# A minibinder against a helical face of an Ead/Ea22-like protein

This site on the Ead/Ea22-like family protein from Symmachiella dynata posed a problem of mixed chemistry. Leucines, threonines and a loop tryptophan lay among acidic side chains, so a binder had to cover nonpolar surface while leaving nearby charges paired or in water.

Target sequence: MTSVKDTSAAHSPGPWNTWDYEDPDYPEVFIEDDNGYRVAYVDREVEDVNRANADARLIAAAPELLEIAEIHLAQCLKRIDYECEHLEDFWSEEGEQALTKLTTEAERIKELLAEINS

Starting 93-residue minibinder: SVDDLSDEELVAAAKELVANHPEMAAQLDALEAGEPVDLEDAFASKRAVLADIEKNGKEAGESPAEVERKKKILRKVMNMKLKKWRALKFYNN

Backbone model:
């Protein structure tokens, strides 16, 4: 989210971290939020432990990836504003193509963020 | 010149230019309302209208300046609608 509304967010606050007890009695990898509360875990009693560990790292990266998507959306919107203003006086097919591409990208990011915040 | 027209005059002139192009007319209305619009289709429709402005101007004996004035009006109005459309779509106002 790109506004103050997310300070009461539905999801656990980032950053998230993995935690591994390295103990047979606790075979899972846990994903914990900034307050130390468990968000998720990944079962490692599987054939491919390396994949399970990689999945856990990806899950733990979710808050940072979300922040990057929000920043990228803001950047797309700034570029869209620039292209609209530039095209008013210097219309070109290249400008129309840039605007179309940026708009499609911004729409996709906004749809993803809306799904996360629903 | 086109730069001297008010926004209302520009929109009225563009409405006349697209009177025989119902797809473009509908796309301009959808942009104004913030409704879903496929921008590739809208730009293709605009190119079709611009081509007709050129063709009809030559057949009517219009000067190149008169033809370019009409093209500029359509481009300007579409850009105005695009600005409004993105504000409605991306900015929470």
């Amino acid at each position: 989210m790109t506004s103050v509304k997310d300070t009461s967010a539905a999801h656990s606050p980032g950053p998230w971290n993995t935690w591994d007890y390295e103990d047979p009695d606790y075979p899972e990898v846990f994903i914990e939020d900034d307050n130390g509360y468990r968000v998720a875990y990944v079962d490692r009693e599987v054939e491919d432990v390396n994949r399970a560990n990689a999945d856990a790292r990806l899950i733990a990266a979710a808050p940072e990836l979300l922040e990057i998507a929000e920043i990228h959306l803001a950047q797309c919107l700034k570029r869209i504003d620039y292209e609209c203003e530039h095209l008013e006086d210097f219309w070109s097919e290249e400008g129309e193509q840039a605007l179309t591409k940026l708009t499609t990208e911004a729409e996709r990011i906004k749809e993803l963020l809306a799904e996360i915040n629903s | 010149s086109v730069d001297d027209l008010s926004d209302e005059e520009l929109v009225a002139a563009a409405k006349e230019l697209v009177a025989n192009h119902p797809e473009m007319a509908a796309q301009l209305d959808a942009l104004e309302a913030g409704e879903p619009v496929d921008l590739e289709d809208a730009f293709a429709s605009k190119r079709a209208v611009l081509a007709d402005i050129e063709k009809n101007g030559k057949e009517a004996g219009e000067s190149p300046a008169e033809v370019e004035r009409k093209k500029k009006i359509l481009r300007k109005v579409m850009n105005m609608k695009l600005k409004k459309w993105r504000a409605l779509k991306f900015y929470n106002n």

All structures and binding outcomes here were computed, not measured. The binder met the target with helix 3 (including positions 39 to 46) and helix 4 (including 75 to 91). Each candidate was made from the current lead, initially the starting design, and compared with it.

## The threonine patch and the tryptophan loop

The first candidate was L39I/F43Y/F90L. Binder L39 had touched target T100 and T103, binder F43 target E96, and binder F90 target L77, T103, A106 and E107. If edited this way, the binder was predicted to bind far less strongly. It could not be placed reliably, so no contacts showed which substitution mattered.

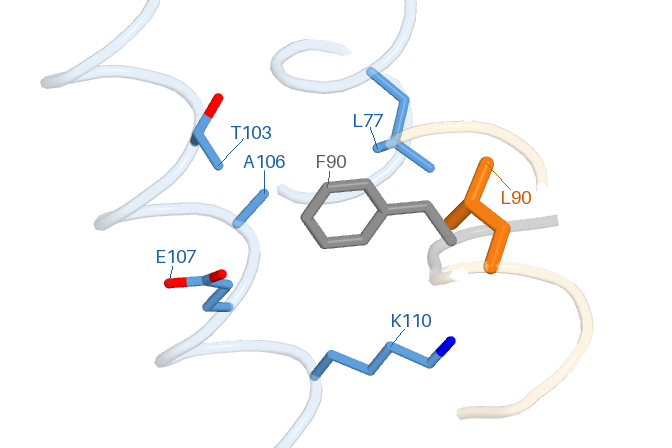
F90L laid onto the earlier pose near target L77, T103, A106 and E107, with the old side chain gray, the new one orange and target residues blue. The close-ups each come from a single predicted structure, whose polar contacts are dashed; the description keeps to bonds found in a majority of the models.

Next came K46R/K83Q, at lysines that had formed salt bridges with target E96 and E88, respectively. Relative to the current lead, predicted affinity was lowered. Binder R46 kept its bridge and reached target W91, while binder Q83 only grazed target C84. Losing the charge pair at 83 was the likely cost.

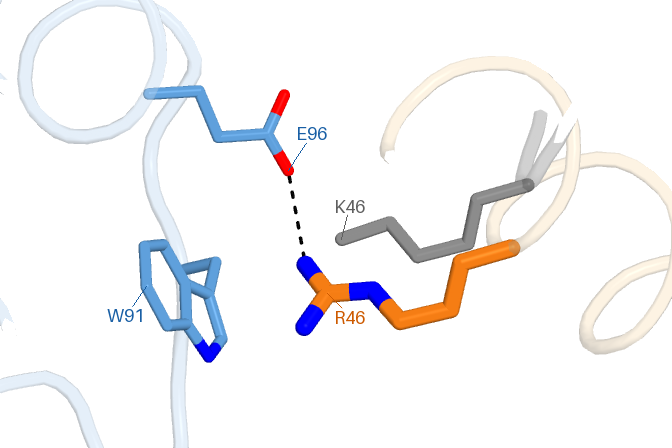
K46R beside target W91 and E96.

K46L/A87E replaced the lysine paired with target E96 and a helix 4 alanine without steady target contact. The consequence was improved predicted binding, and this candidate became the current lead. Binder L46 and M78 now lay against target W91, while binder E87 made no lasting contact. Covering the indole was probably worth more than the salt bridge, though K46L was not tested alone.

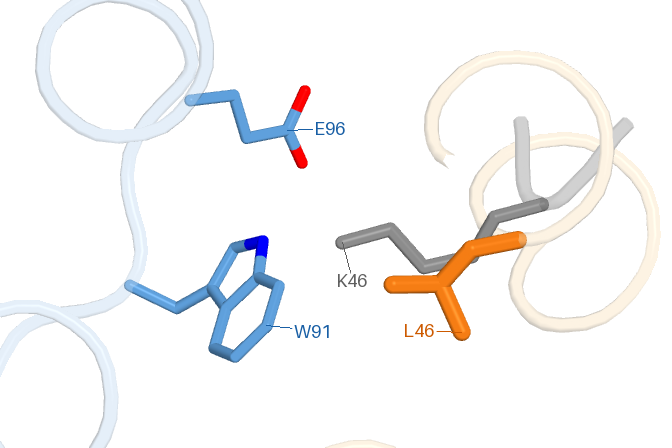
K46L beside target W91 and E96.

## Helix 4 and its neighbors

In N79W/L82M/Y91I, the old asparagine had hydrogen-bonded to the target C84 backbone and touched target W91, the leucine had grazed target L99, and the tyrosine had rested on target L77. Carrying these substitutions, the binder roughly matched the current lead in modelled binding and was not kept. Binder W79 retained the hydrogen bond and met target E88, binder M82 settled against target L99, and binder I91 lost steady contact. Gains and losses may have cancelled.

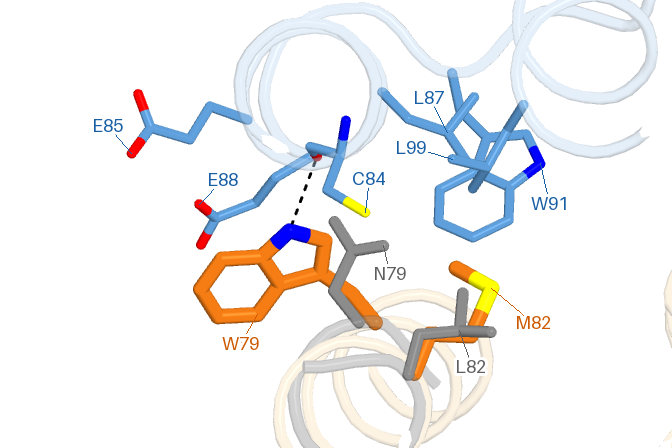
N79W and L82M among target C84, E88, W91 and L99.

L39R/N79D put charges in place of the leucine against target T100 and T103 and the asparagine bonded to target C84. In short, the pair pushed predicted binding far downward. No dependable pose emerged. Arginine may have been costly to bury, or aspartate may have been repelled by target E88.

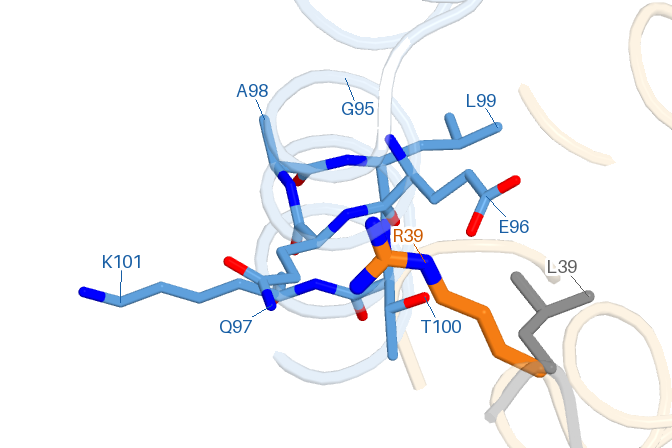
L39R laid onto the earlier pose near target E96, L99 and T100.

N79Y/F90L changed the same asparagine and the phenylalanine lying among target L77, T103, A106, E107 and K110. The model returned severely impaired binding, with no trustworthy placement. Since bulky tryptophan had been tolerated at binder position 79, losing the ring at 90 seemed the likelier cause.

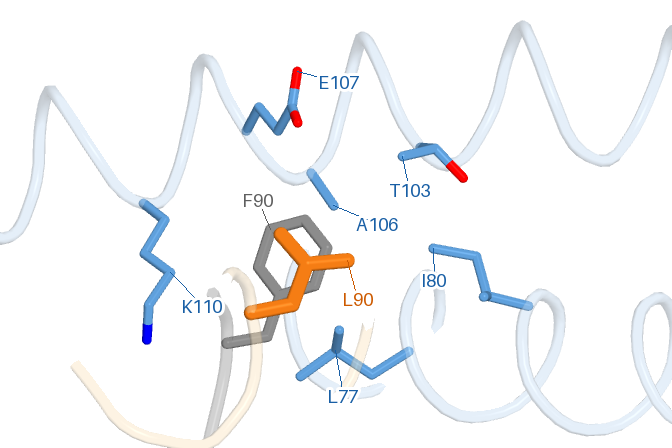
F90L among target L77, T103, A106, E107 and K110.

K76R/R86G/F90H altered that phenylalanine again, along with a lysine paired with target E88 and an arginine that touched target I80 and paired with target D81. If given these substitutions, the binder was expected to bind less strongly. The pose shifted. Binder R76 kept its bridge, but binder G86 merely brushed target L77, the only partner left to binder H90. Removing one side chain and making another smaller and more polar probably loosened this end of the helix.

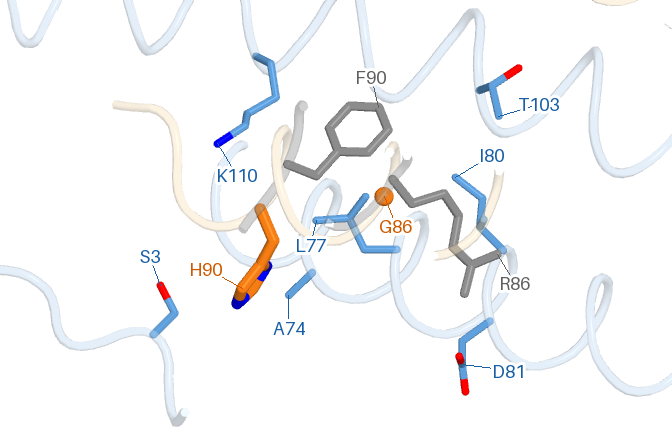
F90H and R86G near target L77, I80, D81 and T103.

W85K/Y91I replaced aromatics resting on target T103 and L77, respectively. Carrying both, the binder formed a far weaker predicted interaction than the current lead, and its position was uncertain. Y91I had appeared earlier without net harm, which pointed tentatively to the exchange of a broad ring for a charge at binder position 85.

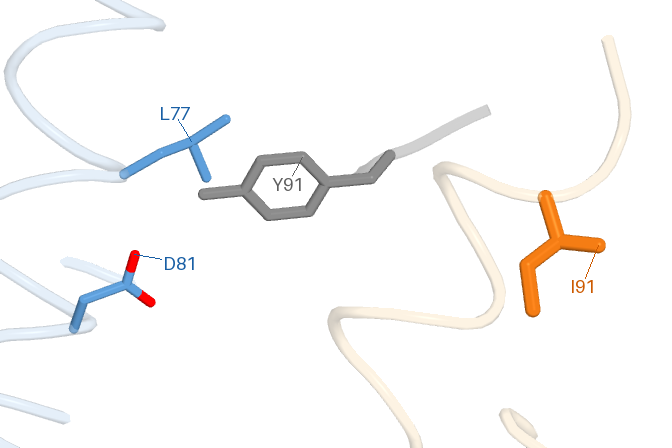
Y91I laid onto the earlier pose near target L77 and D81.

## Around target C84 and W91

R75H/N79R/L82I changed the arginine against target W91, the asparagine by target C84 and W91, and the leucine skimming target L99. Overall, it moved predicted binding essentially nowhere, and the current lead stayed. Binder H75 still touched target W91, and binder I82 met target L99. Binder R79 kept the backbone hydrogen bond and added salt bridges to target E85 and E88. Such pairs may barely have repaid the cost of shedding water.

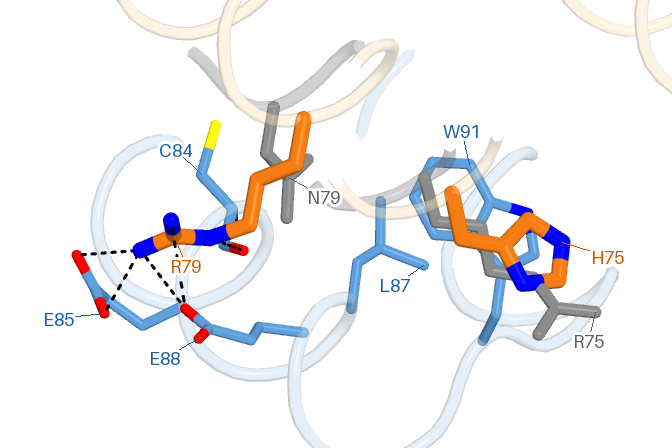
N79R and R75H near target C84, E85, E88 and W91.

L39Q/R75V/F90Y involved the leucine on target T100 and T103, the arginine on target W91, and the phenylalanine between target L77 and A106. With these, the computed interaction was much weaker than that of the current lead. No credible pose remained to explain it, though polar groups at binder positions 39 and 90 may have been hard to bury.

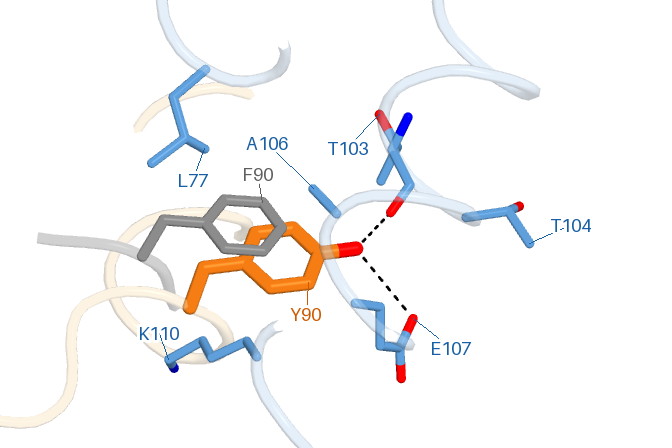
F90Y among target L77, T103, A106 and E107.

F43Y/R75E changed two residues touching target W91, the phenylalanine also reaching target E96. Put simply, the pair drove predicted binding sharply downward. The complex could not be modelled with confidence. An added hydroxyl might have disturbed packing, and a glutamate might have been repelled by this acidic surface.

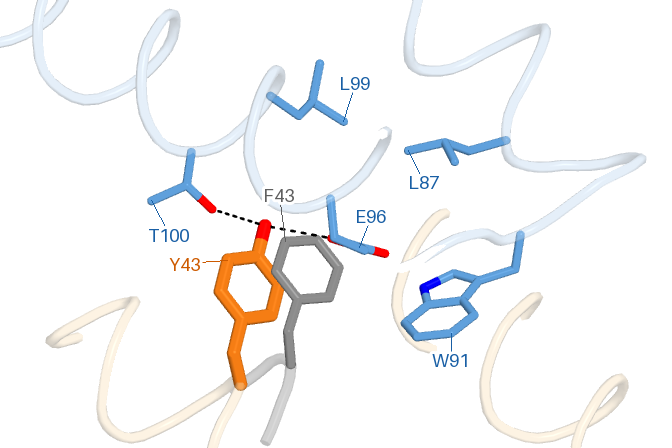
F43Y near target L87, W91, E96 and L99.

L31M/N79M/K89R covered a helix 2 leucine with no steady target contact, the asparagine bonded to target C84, and a lysine paired with target E107. The model reported improved binding, making this the current lead. Binder M79 gave up the hydrogen bond but lay across target C84, L87, E88 and W91. Binder R89 kept the salt bridge and added a backbone hydrogen bond with target K110, while binder M31 stayed out of contact and binder K76 lost its bridge. Flexible nonpolar packing at 79 plausibly helped, although the credit could not be divided.

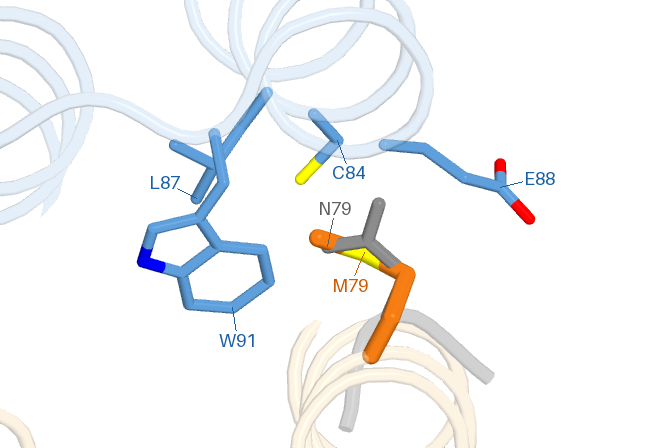
N79M among target C84, L87, E88 and W91.

## Between target I80 and T103, and along helix 3

M78F/R86Y replaced the methionine on target W91 and the arginine that touched target I80 and C84 and paired with target D81. If so edited, the binder was predicted to bind more strongly, and it became the current lead. Binder F78 only brushed target W91. Binder Y86 lost the salt bridge but spanned target I80, C84 and T103, hydrogen-bonding to the threonine, and binder F90 now reached target L73. The contacts suggested tyrosine as the main contributor, without isolating it.

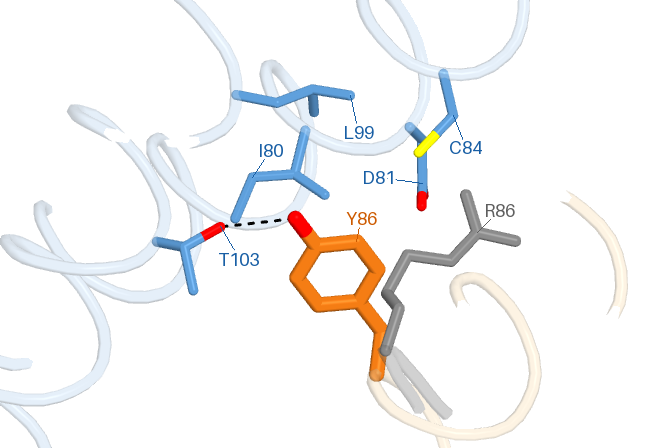
R86Y among target I80, D81, C84 and T103.

Next considered was E40A/Y86R/F90M, at a glutamate grazing target T100, the tyrosine bonded to target T103, and the phenylalanine reaching target L73. Against the current lead, predicted affinity fell. Binder A40 remained marginal, and binder R86 regained target D81 but lost the threonine. Binder M90 kept several neighbors but missed target L73. Both helix 4 substitutions probably gave up useful packing.

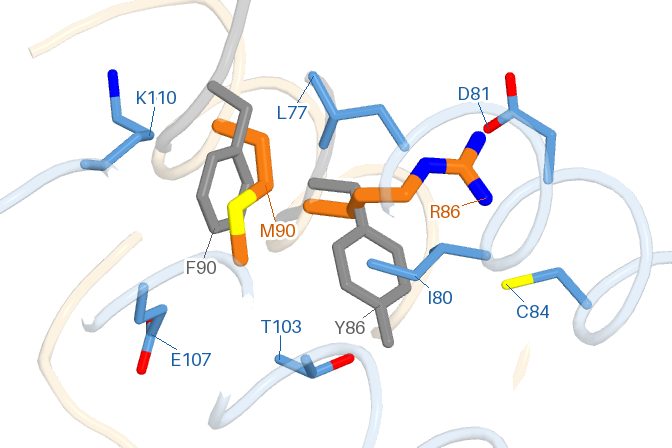
F90M and Y86R near target L77, I80, D81, T103 and E107.

F43M/Y86F/R89Y changed the phenylalanine among target L87, W91, E96 and L99, the tyrosine bonded to target T103, and the arginine paired with target E107. The predicted consequence was far worse binding. Binder M43 retained only target E96, binder F86 stayed packed without the hydrogen bond, and binder Y89 touched target E107 and K110 without the former polar bonds. The three losses may have added up.

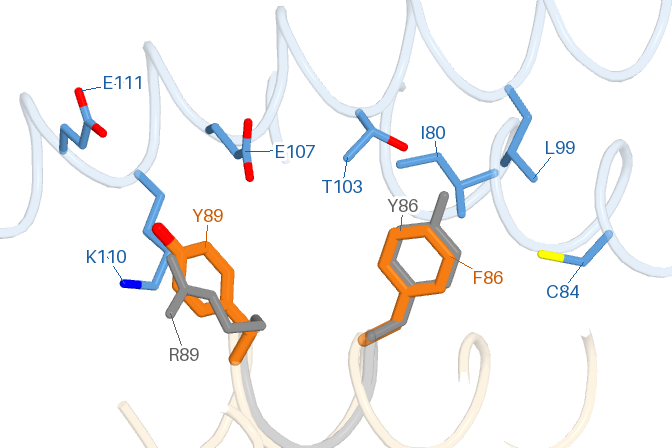
Y86F and R89Y near target I80, T103, E107 and K110.

D41S/S45G altered two helix 3 residues lacking steady target contact. Carrying them, the binder about equalled the current lead in predicted binding and was not adopted. Neither new residue engaged the target, which likely explained the indifference.

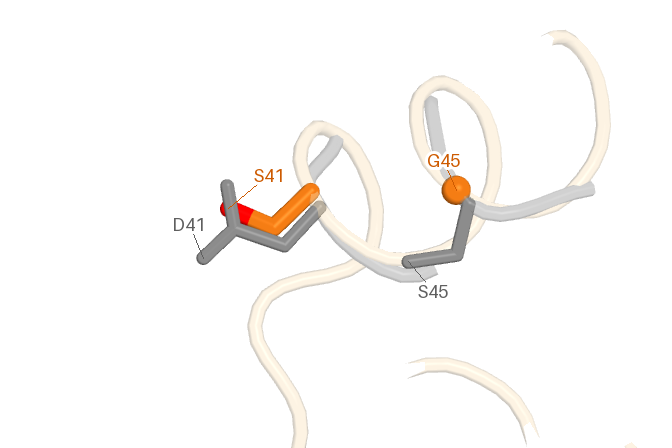
D41S and S45G, with no target residue close enough to draw.

## The whole interface

The best design came from the M78F/R86Y candidate, which also carried K46L/A87E and L31M/N79M/K89R. It was predicted to bind far better than the start, with a confidently modelled interface.

Final sequence: SVDDLSDEELVAAAKELVANHPEMAAQLDAMEAGEPVDLEDAFASLRAVLADIEKNGKEAGESPAEVERKKKILRKVFMMKLKKWYELRFYNN

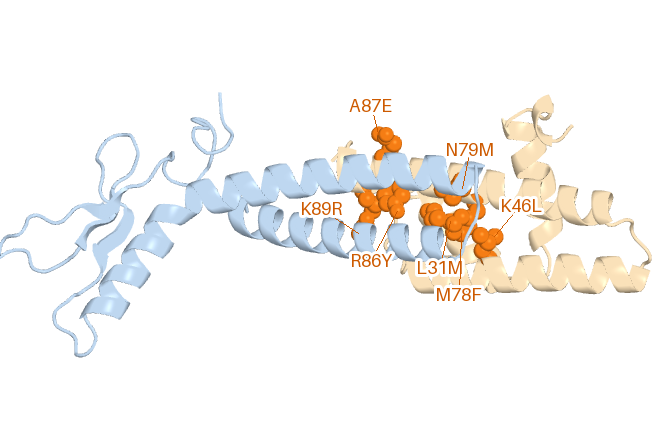
The final complex, with the target pale blue, the binder pale orange and side chains that differ from the start as orange spheres.

The predictions favored nonpolar coverage despite the target's many acids. Binder F43, L46 and M79 gathered around target W91, helped by R75, where histidine was also tolerated. Binder L39 and W85 covered target T103, and Y86 offered it both a ring and a hydrogen bond. Binder F90 supplied a plain aromatic ring among target L73, L77 and A106. Positive side chains at binder R47, K83 and R89 paired with target E96, E88 and E107, respectively.

Every candidate that replaced binder L39, F43, W85 or F90 was predicted to bind worse, even with similar side chains, as were those that put an acid at 75 or 79 or removed the charge at 83 or 89. Because substitutions always came in groups, these assignments remained inferences. On balance, the predictions favored preserving those hydrophobic residues and charge pairs, avoiding new acids opposite target E88 and W91, and choosing close packing over additional salt bridges at binder positions 46, 79 and 86.